# Review of an antibody Fv against a DUF5615 family PIN-like protein

The target, a DUF5615 family PIN-like protein from Sphingomonadales: MRFLLDVHVGASVASALLRQNHDVLSAIDGHADWTDVALLDLAVRENRVLITEDRDFSDLIYRDASEAPPGVIYIRCGPADLPTMADRLILVLANTNVVGHMVVIQRTSVRHRSLPGKKANDA

The starting Fv: VH: EVQLVQSGAEVKKPGASVKVSCKASGYTFTDGAISWVRQAPGQRLEWMGYIITNNGNTKYNEKFTGRVTITRDTSASTAYMELSSLRSEDTAVYYCARAGDEEDGEISLAAAYWGQGTLVTVSS VL: DIQMTQSPSSLSASVGDRVTITCRASQDIFDNLNWYQQKPGKAPKLLLYYADNLRSGVPSRFSGSGSGTDYTLTISSLQPEDFATYFCQQLFSPTSTFGGGTKVEIK

Here is the predicted structure of the unmutated complex.
Amino acid sequence: MRFLLDVHVGASVASALLRQNHDVLSAIDGHADWTDVALLDLAVRENRVLITEDRDFSDLIYRDASEAPPGVIYIRCGPADLPTMADRLILVLANTNVVGHMVVIQRTSVRHRSLPGKKANDA
Amino acid sequence: EVQLVQSGAEVKKPGASVKVSCKASGYTFTDGAISWVRQAPGQRLEWMGYIITNNGNTKYNEKFTGRVTITRDTSASTAYMELSSLRSEDTAVYYCARAGDEEDGEISLAAAYWGQGTLVTVSS
Amino acid sequence: DIQMTQSPSSLSASVGDRVTITCRASQDIFDNLNWYQQKPGKAPKLLLYYADNLRSGVPSRFSGSGSGTDYTLTISSLQPEDFATYFCQQLFSPTSTFGGGTKVEIK
Repeated sequence: MRFLLDVHVGASVASALLRQNHDVLSAIDGHADWTDVALLDLAVRENRVLITEDRDFSDLIYRDASEAPPGVIYIRCGPADLPTMADRLILVLANTNVVGHMVVIQRTSVRHRSLPGKKANDA
Repeated sequence: EVQLVQSGAEVKKPGASVKVSCKASGYTFTDGAISWVRQAPGQRLEWMGYIITNNGNTKYNEKFTGRVTITRDTSASTAYMELSSLRSEDTAVYYCARAGDEEDGEISLAAAYWGQGTLVTVSS
Repeated sequence: DIQMTQSPSSLSASVGDRVTITCRASQDIFDNLNWYQQKPGKAPKLLLYYADNLRSGVPSRFSGSGSGTDYTLTISSLQPEDFATYFCQQLFSPTSTFGGGTKVEIK
């Protein structure tokens, strides 16, 4: 699967995804000062699932009607929790189709919600 | 419907190995992880490890380091657990299991589907 | 590893009784707690996940509560089919661990 990682997502998540043979683009590699809007547009253009710790992407997609990428993974945790959340992310990806969804990963839950404008039957 | 069907009971001597199979049906086999859990008589459940069926990557409980190997055959929709250097305390029922689908917007990694169990008896 | 301690180890109750079973973790598990029912000779059956979420098809007399290190399974009105052993499981740490179980006997 193809991913775009926000600068704050960190090395533990990137490493876990690479060990699973995913295609990982991290914003830290040449996009560190990009706005959320620019990163969202990059994810859409390159057909990448966006991984972020920033709530603003939810607002851009659901409130402001920006075009959604193929999927969004929103990790809500502190820096000390990221290794645990990386392991959790790997199991979520193994057991669930994240395409067409926003997936929110927290200490206390994993939730998902359909992305707007993602219709399986839009033919 | 999701089904996990395990191989039959086994009797082994100390020092031998056992390989238990878990054949999955009712879903796309490469869309999940398969976990292995055992239960010795009158004892608690004990997690042994899992395999990500898409790529074959595993994670093991360190208690079993060096003795457990989890594999899969995607063409047969089957996962395997092999336990080597068997001891009498390895006598247990061995289960395979997988997570369920999401419920009410929650993605649970809890084991919703279980195999019927495989009794492995280690005796001289 | 995170140790899971269940109490009581067994109990006897009558049909219609309210039953509570507790599970204590050796550290905060942030609601990453599942409850299972197991009948003799059968695989476990998932009842609740994330401490208080009822699995689809499980009767509403089962409920969960708690946070941090202390969690409770409640059966509001015990039925004859609820004779079983109940286990908690934490899924917070990379090595998942289970409680010792509580055997519920019905008179």

Numbering is sequential along each chain. The site has a helical part, where target L91, A94 and N95 and nearby Q20 meet the heavy-chain loops, and a strand, S109 to H112, which pairs with CDR-H3 through backbone hydrogen bonds. Light-chain loops cover target T84, R88 and R107 to V110.

All structures here are computed, and each gain or loss in binding is a prediction model's assessment of the interface, not a measurement. Each mutant is built on and compared with the template, the best design so far.

## Heavy-chain E106R

Heavy-chain E106R gives a better predicted binder and becomes the template. The glutamate, in CDR-H3, lies against target R111 and forms a salt bridge with it. Arginine still lies against R111 but brings two positive charges together. The contacts do not explain the gain, though they suggest that the salt bridge is dispensable.

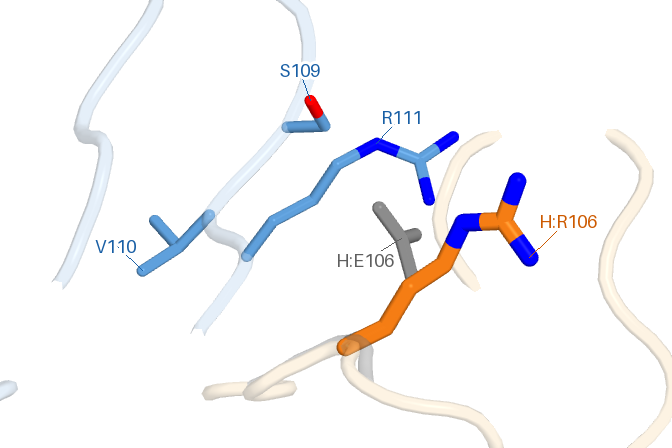
Heavy-chain E106R, with the old side chain gray, the new one orange, and target S109, V110 and R111 blue. Each close-up shows one of several predicted models, with close polar atoms joined by dashes; a bond that most other predictions lack is treated as absent in the text.

## Heavy-chain G105M and light-chain F30Y

The calculation strongly disfavors heavy-chain G105M with light-chain F30Y. In the template, the glycine shares a backbone hydrogen bond with target H112, and the phenylalanine rests on target R107. The mutant cannot be placed reliably. Methionine may crowd the paired backbones, but this mutant does not separate the two changes.

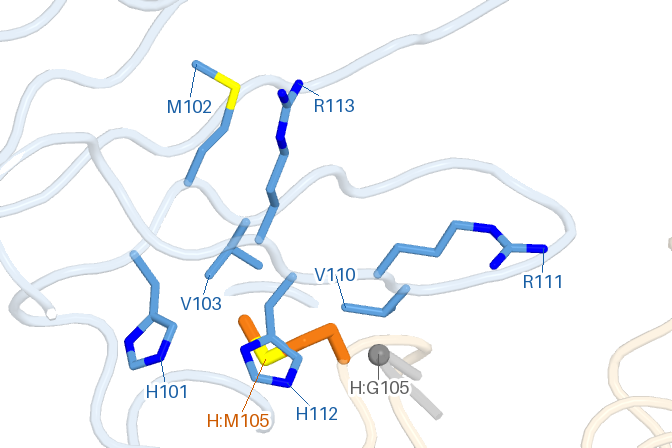
Heavy-chain G105M, laid onto the template's pose, near target H101 to V103 and V110 to R113.

## Heavy-chain I107S

With heavy-chain I107S, the Fv is less likely to bind, by the model. This CDR-H3 isoleucine nestles among target T96, V103, V110 and H112. Serine keeps the backbone hydrogen bond to V110 and adds a hydrogen bond to H112, but gives up the packing. Covering this largely nonpolar patch appears to be worth more than the extra polar contact.

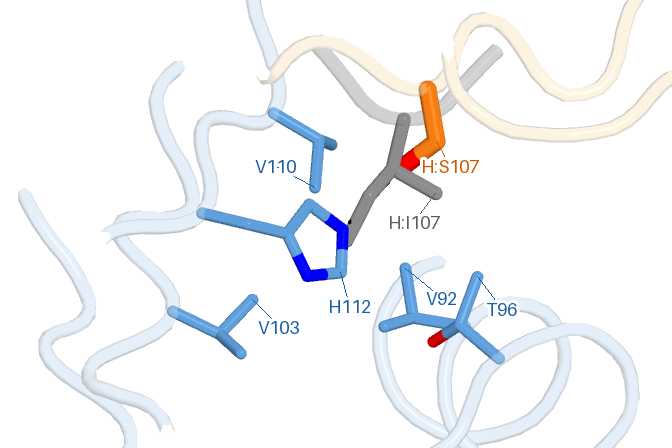
Heavy-chain I107S among target V92, T96, V103, V110 and H112.

## Heavy-chain A33I and light-chain F92T

Combining heavy-chain A33I with light-chain F92T brings a large predicted loss. The alanine, in CDR-H1, hydrogen-bonds to target N95 through its backbone, while the CDR-L3 phenylalanine only grazes target T84 and R88. No dependable structure emerges for the mutant. The cause could be a branched side chain close to the helix, the missing aromatic ring, or both.

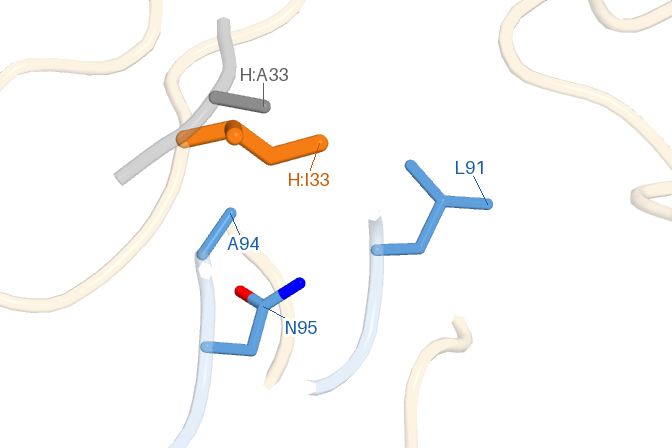
Heavy-chain A33I beside target L91, A94 and N95.

## Heavy-chain R106E and light-chain F30S

Heavy-chain R106E with light-chain F30S makes a far poorer predicted binder. The template's arginine and phenylalanine lie against target R111 and R107, respectively; where their replacements sit is uncertain. Because R106E restores the original residue, this mutant is the starting Fv with F30S alone. Undoing the earlier gain probably costs something, but the unsettled pose points to serine being too small to cover R107.

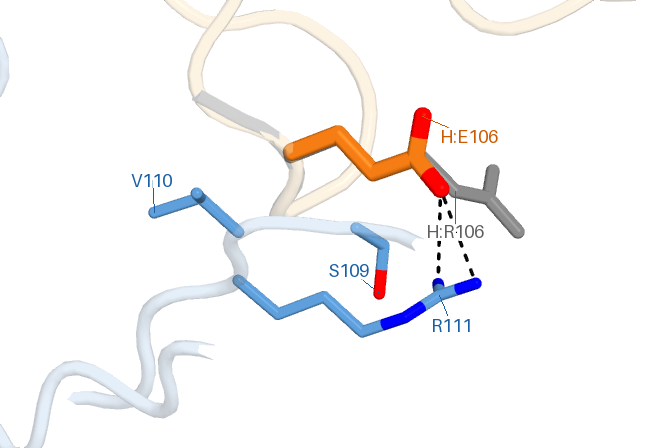
Heavy-chain R106E beside target S109, V110 and R111.

## Heavy-chain A33F and light-chain F30Y

Heavy-chain A33F with light-chain F30Y is favored by the calculation, and both changes enter the template. Where alanine offers a backbone hydrogen bond, the new phenylalanine lays a ring against target L91 and N95, and the backbone of heavy-chain G100 now bonds to N95. The tyrosine stays against target R107 and adds a hydrogen bond to it. Either change could supply the gain. Tyrosine's acceptance here also suggests that G105M drives the earlier loss.

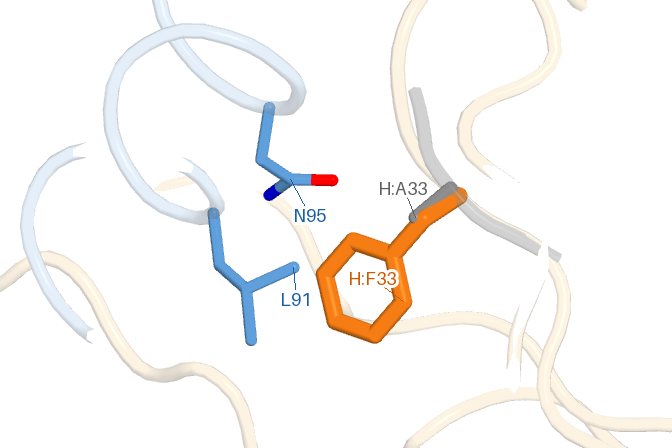
Heavy-chain A33F with target L91 and N95.

## Heavy-chain L109Y and light-chain F92L

By the model, heavy-chain L109Y with light-chain F92L leaves the Fv much less likely to bind. In the template, the CDR-H3 leucine meets target L91 and the phenylalanine meets target T84. Both changes therefore alter contacts with the helical surface, and with no trustworthy pose for the mutant, neither can be singled out.

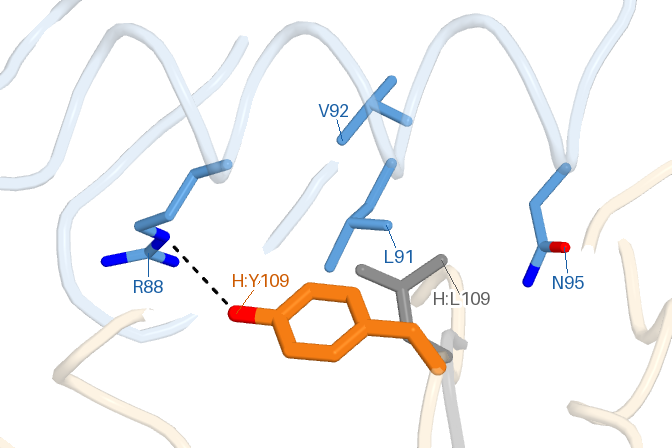
Heavy-chain L109Y near target R88, L91, V92 and N95.

## Heavy-chain R106F and light-chain D52S

A predicted gain follows heavy-chain R106F with light-chain D52S, and this mutant becomes the template. Phenylalanine removes the like-charge pairing with target R111 and lies across both R111 and S109. Nearby, the backbone of heavy-chain D104 regains a hydrogen bond to R111, and heavy-chain L109 extends its contacts to target V92 and N95.

Light-chain position 52, in CDR-L2, makes no consistent target contact before or after. The ring is thus the likelier source of the gain, plausibly because its flat face suits the long arginine side chain, although D52S could act indirectly.

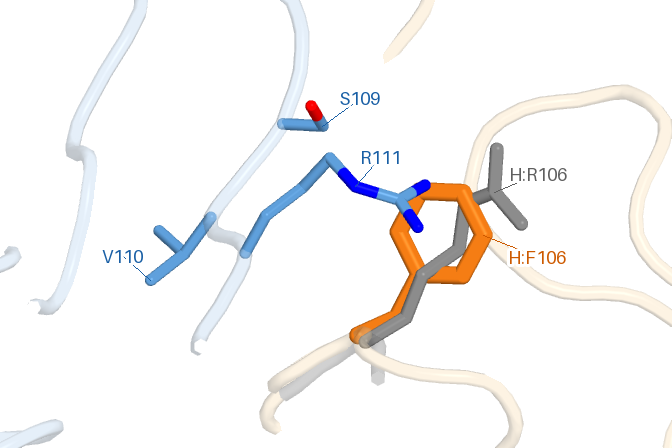
Heavy-chain R106F beside target S109, V110 and R111.

## Heavy-chain G32Y and light-chain Y30I

Heavy-chain G32Y with light-chain Y30I is heavily disfavored by the calculation. The CDR-H1 glycine bonds backbone to backbone with target A94, and the template's tyrosine covers target R107 and T108. The model finds no convincing placement for the mutant. Added bulk may hold CDR-H1 away from the helix, and isoleucine may be a poor substitute for a broad ring.

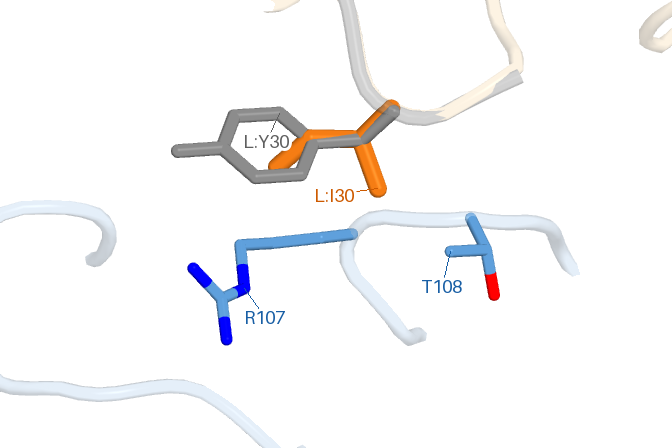
Light-chain Y30I, laid onto the template's pose, with target R107 and T108.

## Heavy-chain F106E and light-chain L91E

The mutant carrying heavy-chain F106E and light-chain L91E is a poorer predicted binder. The heavy-chain glutamate restores the salt bridge with target R111 but loses the contact with S109, and heavy-chain L109 no longer reaches target N95. Light-chain position 91, in CDR-L3, only brushes target R88 with either residue. The result agrees with glutamate being the weaker choice opposite R111, though L91E may share the responsibility.

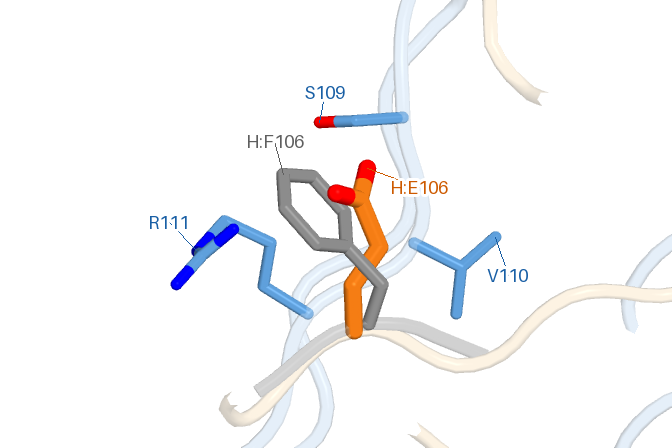
Heavy-chain F106E beside target S109, V110 and R111.

## Heavy-chain G100F

Heavy-chain G100F causes a large predicted loss. The glycine, early in CDR-H3, hydrogen-bonds to target N95 through its backbone, whereas the mutant has no well-defined pose. Since glycine allows backbone angles that other residues resist, phenylalanine may reshape the loop.

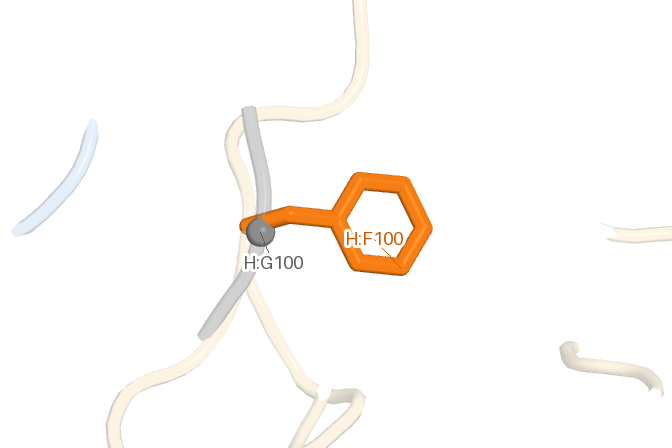
Heavy-chain G100F, laid onto the template's pose, with no target residue close enough to draw.

## Heavy-chain L109Y

On its own, heavy-chain L109Y yields a much poorer predicted binder. The leucine fits against target L91, V92 and N95, and the model cannot settle the tyrosine mutant on the target. A longer, rigid side chain with a polar tip probably does not fit there. This change could be enough to explain the earlier loss alongside light-chain F92L.

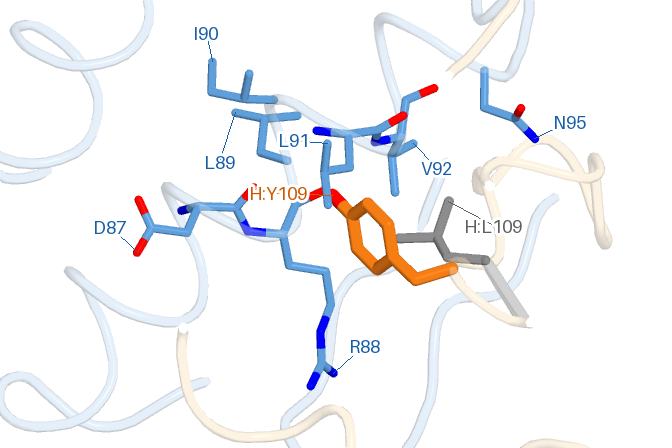
Heavy-chain L109Y, laid onto the template's pose, near target D87 to V92 and N95.

## Heavy-chain G105D

Heavy-chain G105D makes binding far less likely, by the model. The glycine's backbone pairs with that of target H112; the aspartate's contacts cannot be read with confidence. Negative charge near target R111 might look attractive, but both aspartate and methionine at this position accompany large losses, suggesting a need for glycine's small size or flexibility.

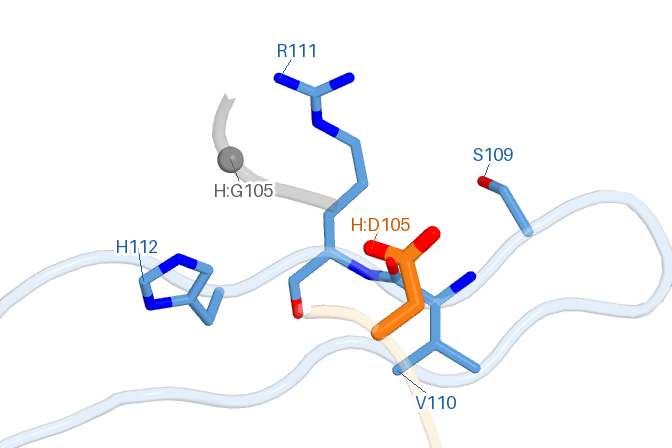
Heavy-chain G105D, laid onto the template's pose, along target S109 to H112.

## Heavy-chain G32P

The calculation sharply disfavors heavy-chain G32P. The template has a backbone hydrogen bond from this glycine to target A94, while the mutant's placement is unresolved. Proline lacks an amide hydrogen and restricts the backbone, and either property could disrupt this close approach to the helix.

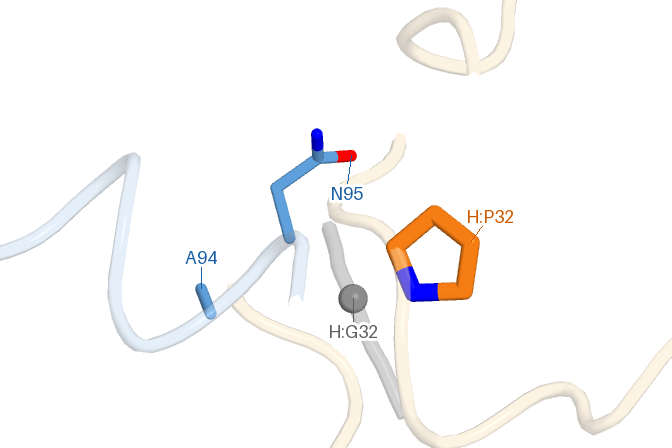
Heavy-chain G32P beside target A94 and N95.

## Heavy-chain G100N

The predicted loss from heavy-chain G100N is large. The Fv adopts a different pose, in which asparagine has no persistent target contact to replace the glycine's backbone bond to target N95. A modest polar residue and a large aromatic one both fare badly here, which suggests that the loop depends on glycine itself.

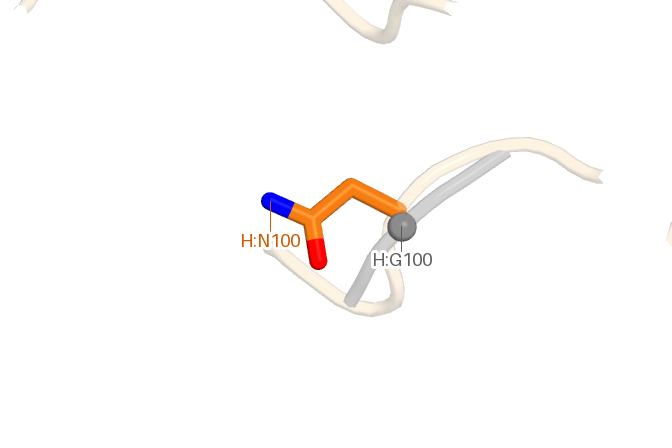
Heavy-chain G100N, with the template laid onto the mutant's pose and no target residue close enough to draw.

## The resulting design

The best design carries heavy-chain A33F and E106F with light-chain F30Y and D52S. It is a far better predicted binder than the starting Fv, and its interface is modelled with confidence.

Its sequence: VH: EVQLVQSGAEVKKPGASVKVSCKASGYTFTDGFISWVRQAPGQRLEWMGYIITNNGNTKYNEKFTGRVTITRDTSASTAYMELSSLRSEDTAVYYCARAGDEEDGFISLAAAYWGQGTLVTVSS VL: DIQMTQSPSSLSASVGDRVTITCRASQDIYDNLNWYQQKPGKAPKLLLYYASNLRSGVPSRFSGSGSGTDYTLTISSLQPEDFATYFCQQLFSPTSTFGGGTKVEIK

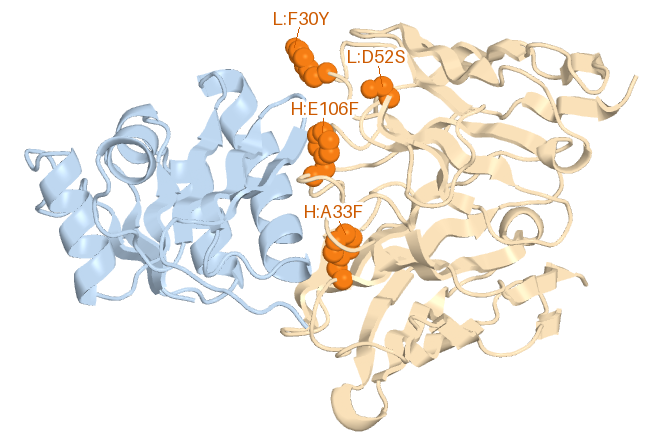
The whole final complex, with the target pale blue, the Fv pale orange and the side chains that differ from the start as orange spheres.

## What this target wants

Along the target strand, the predictions favor backbone pairing supported by nonpolar side chains. Heavy-chain G105 and I107 bond to the backbones of target H112 and V110, and the isoleucine also covers the patch around V92, T96 and V110. At heavy-chain 106, opposite target R111, phenylalanine features in the best design, and even arginine is preferred to a salt-bridging glutamate.

On the helical side, they favor leucine at heavy-chain 109 against target L91, V92 and N95. Aromatic rings appear to suit heavy-chain 33, over target L91 and N95, and light-chain 30, over target R107, although those two changes gain only as a tested pair. Heavy-chain Y50, I52, N55 and N57 and light-chain N32 and Y50 also carry contacts but remain untested, and light-chain F92 is never changed alone.

The predictions argue against replacing the glycines at heavy-chain 32, 100 and 105, all of which bond to the target through their backbones. They also discourage tyrosine at heavy-chain 109, a small polar residue at heavy-chain 107 and, less certainly, removing the ring at light-chain 30.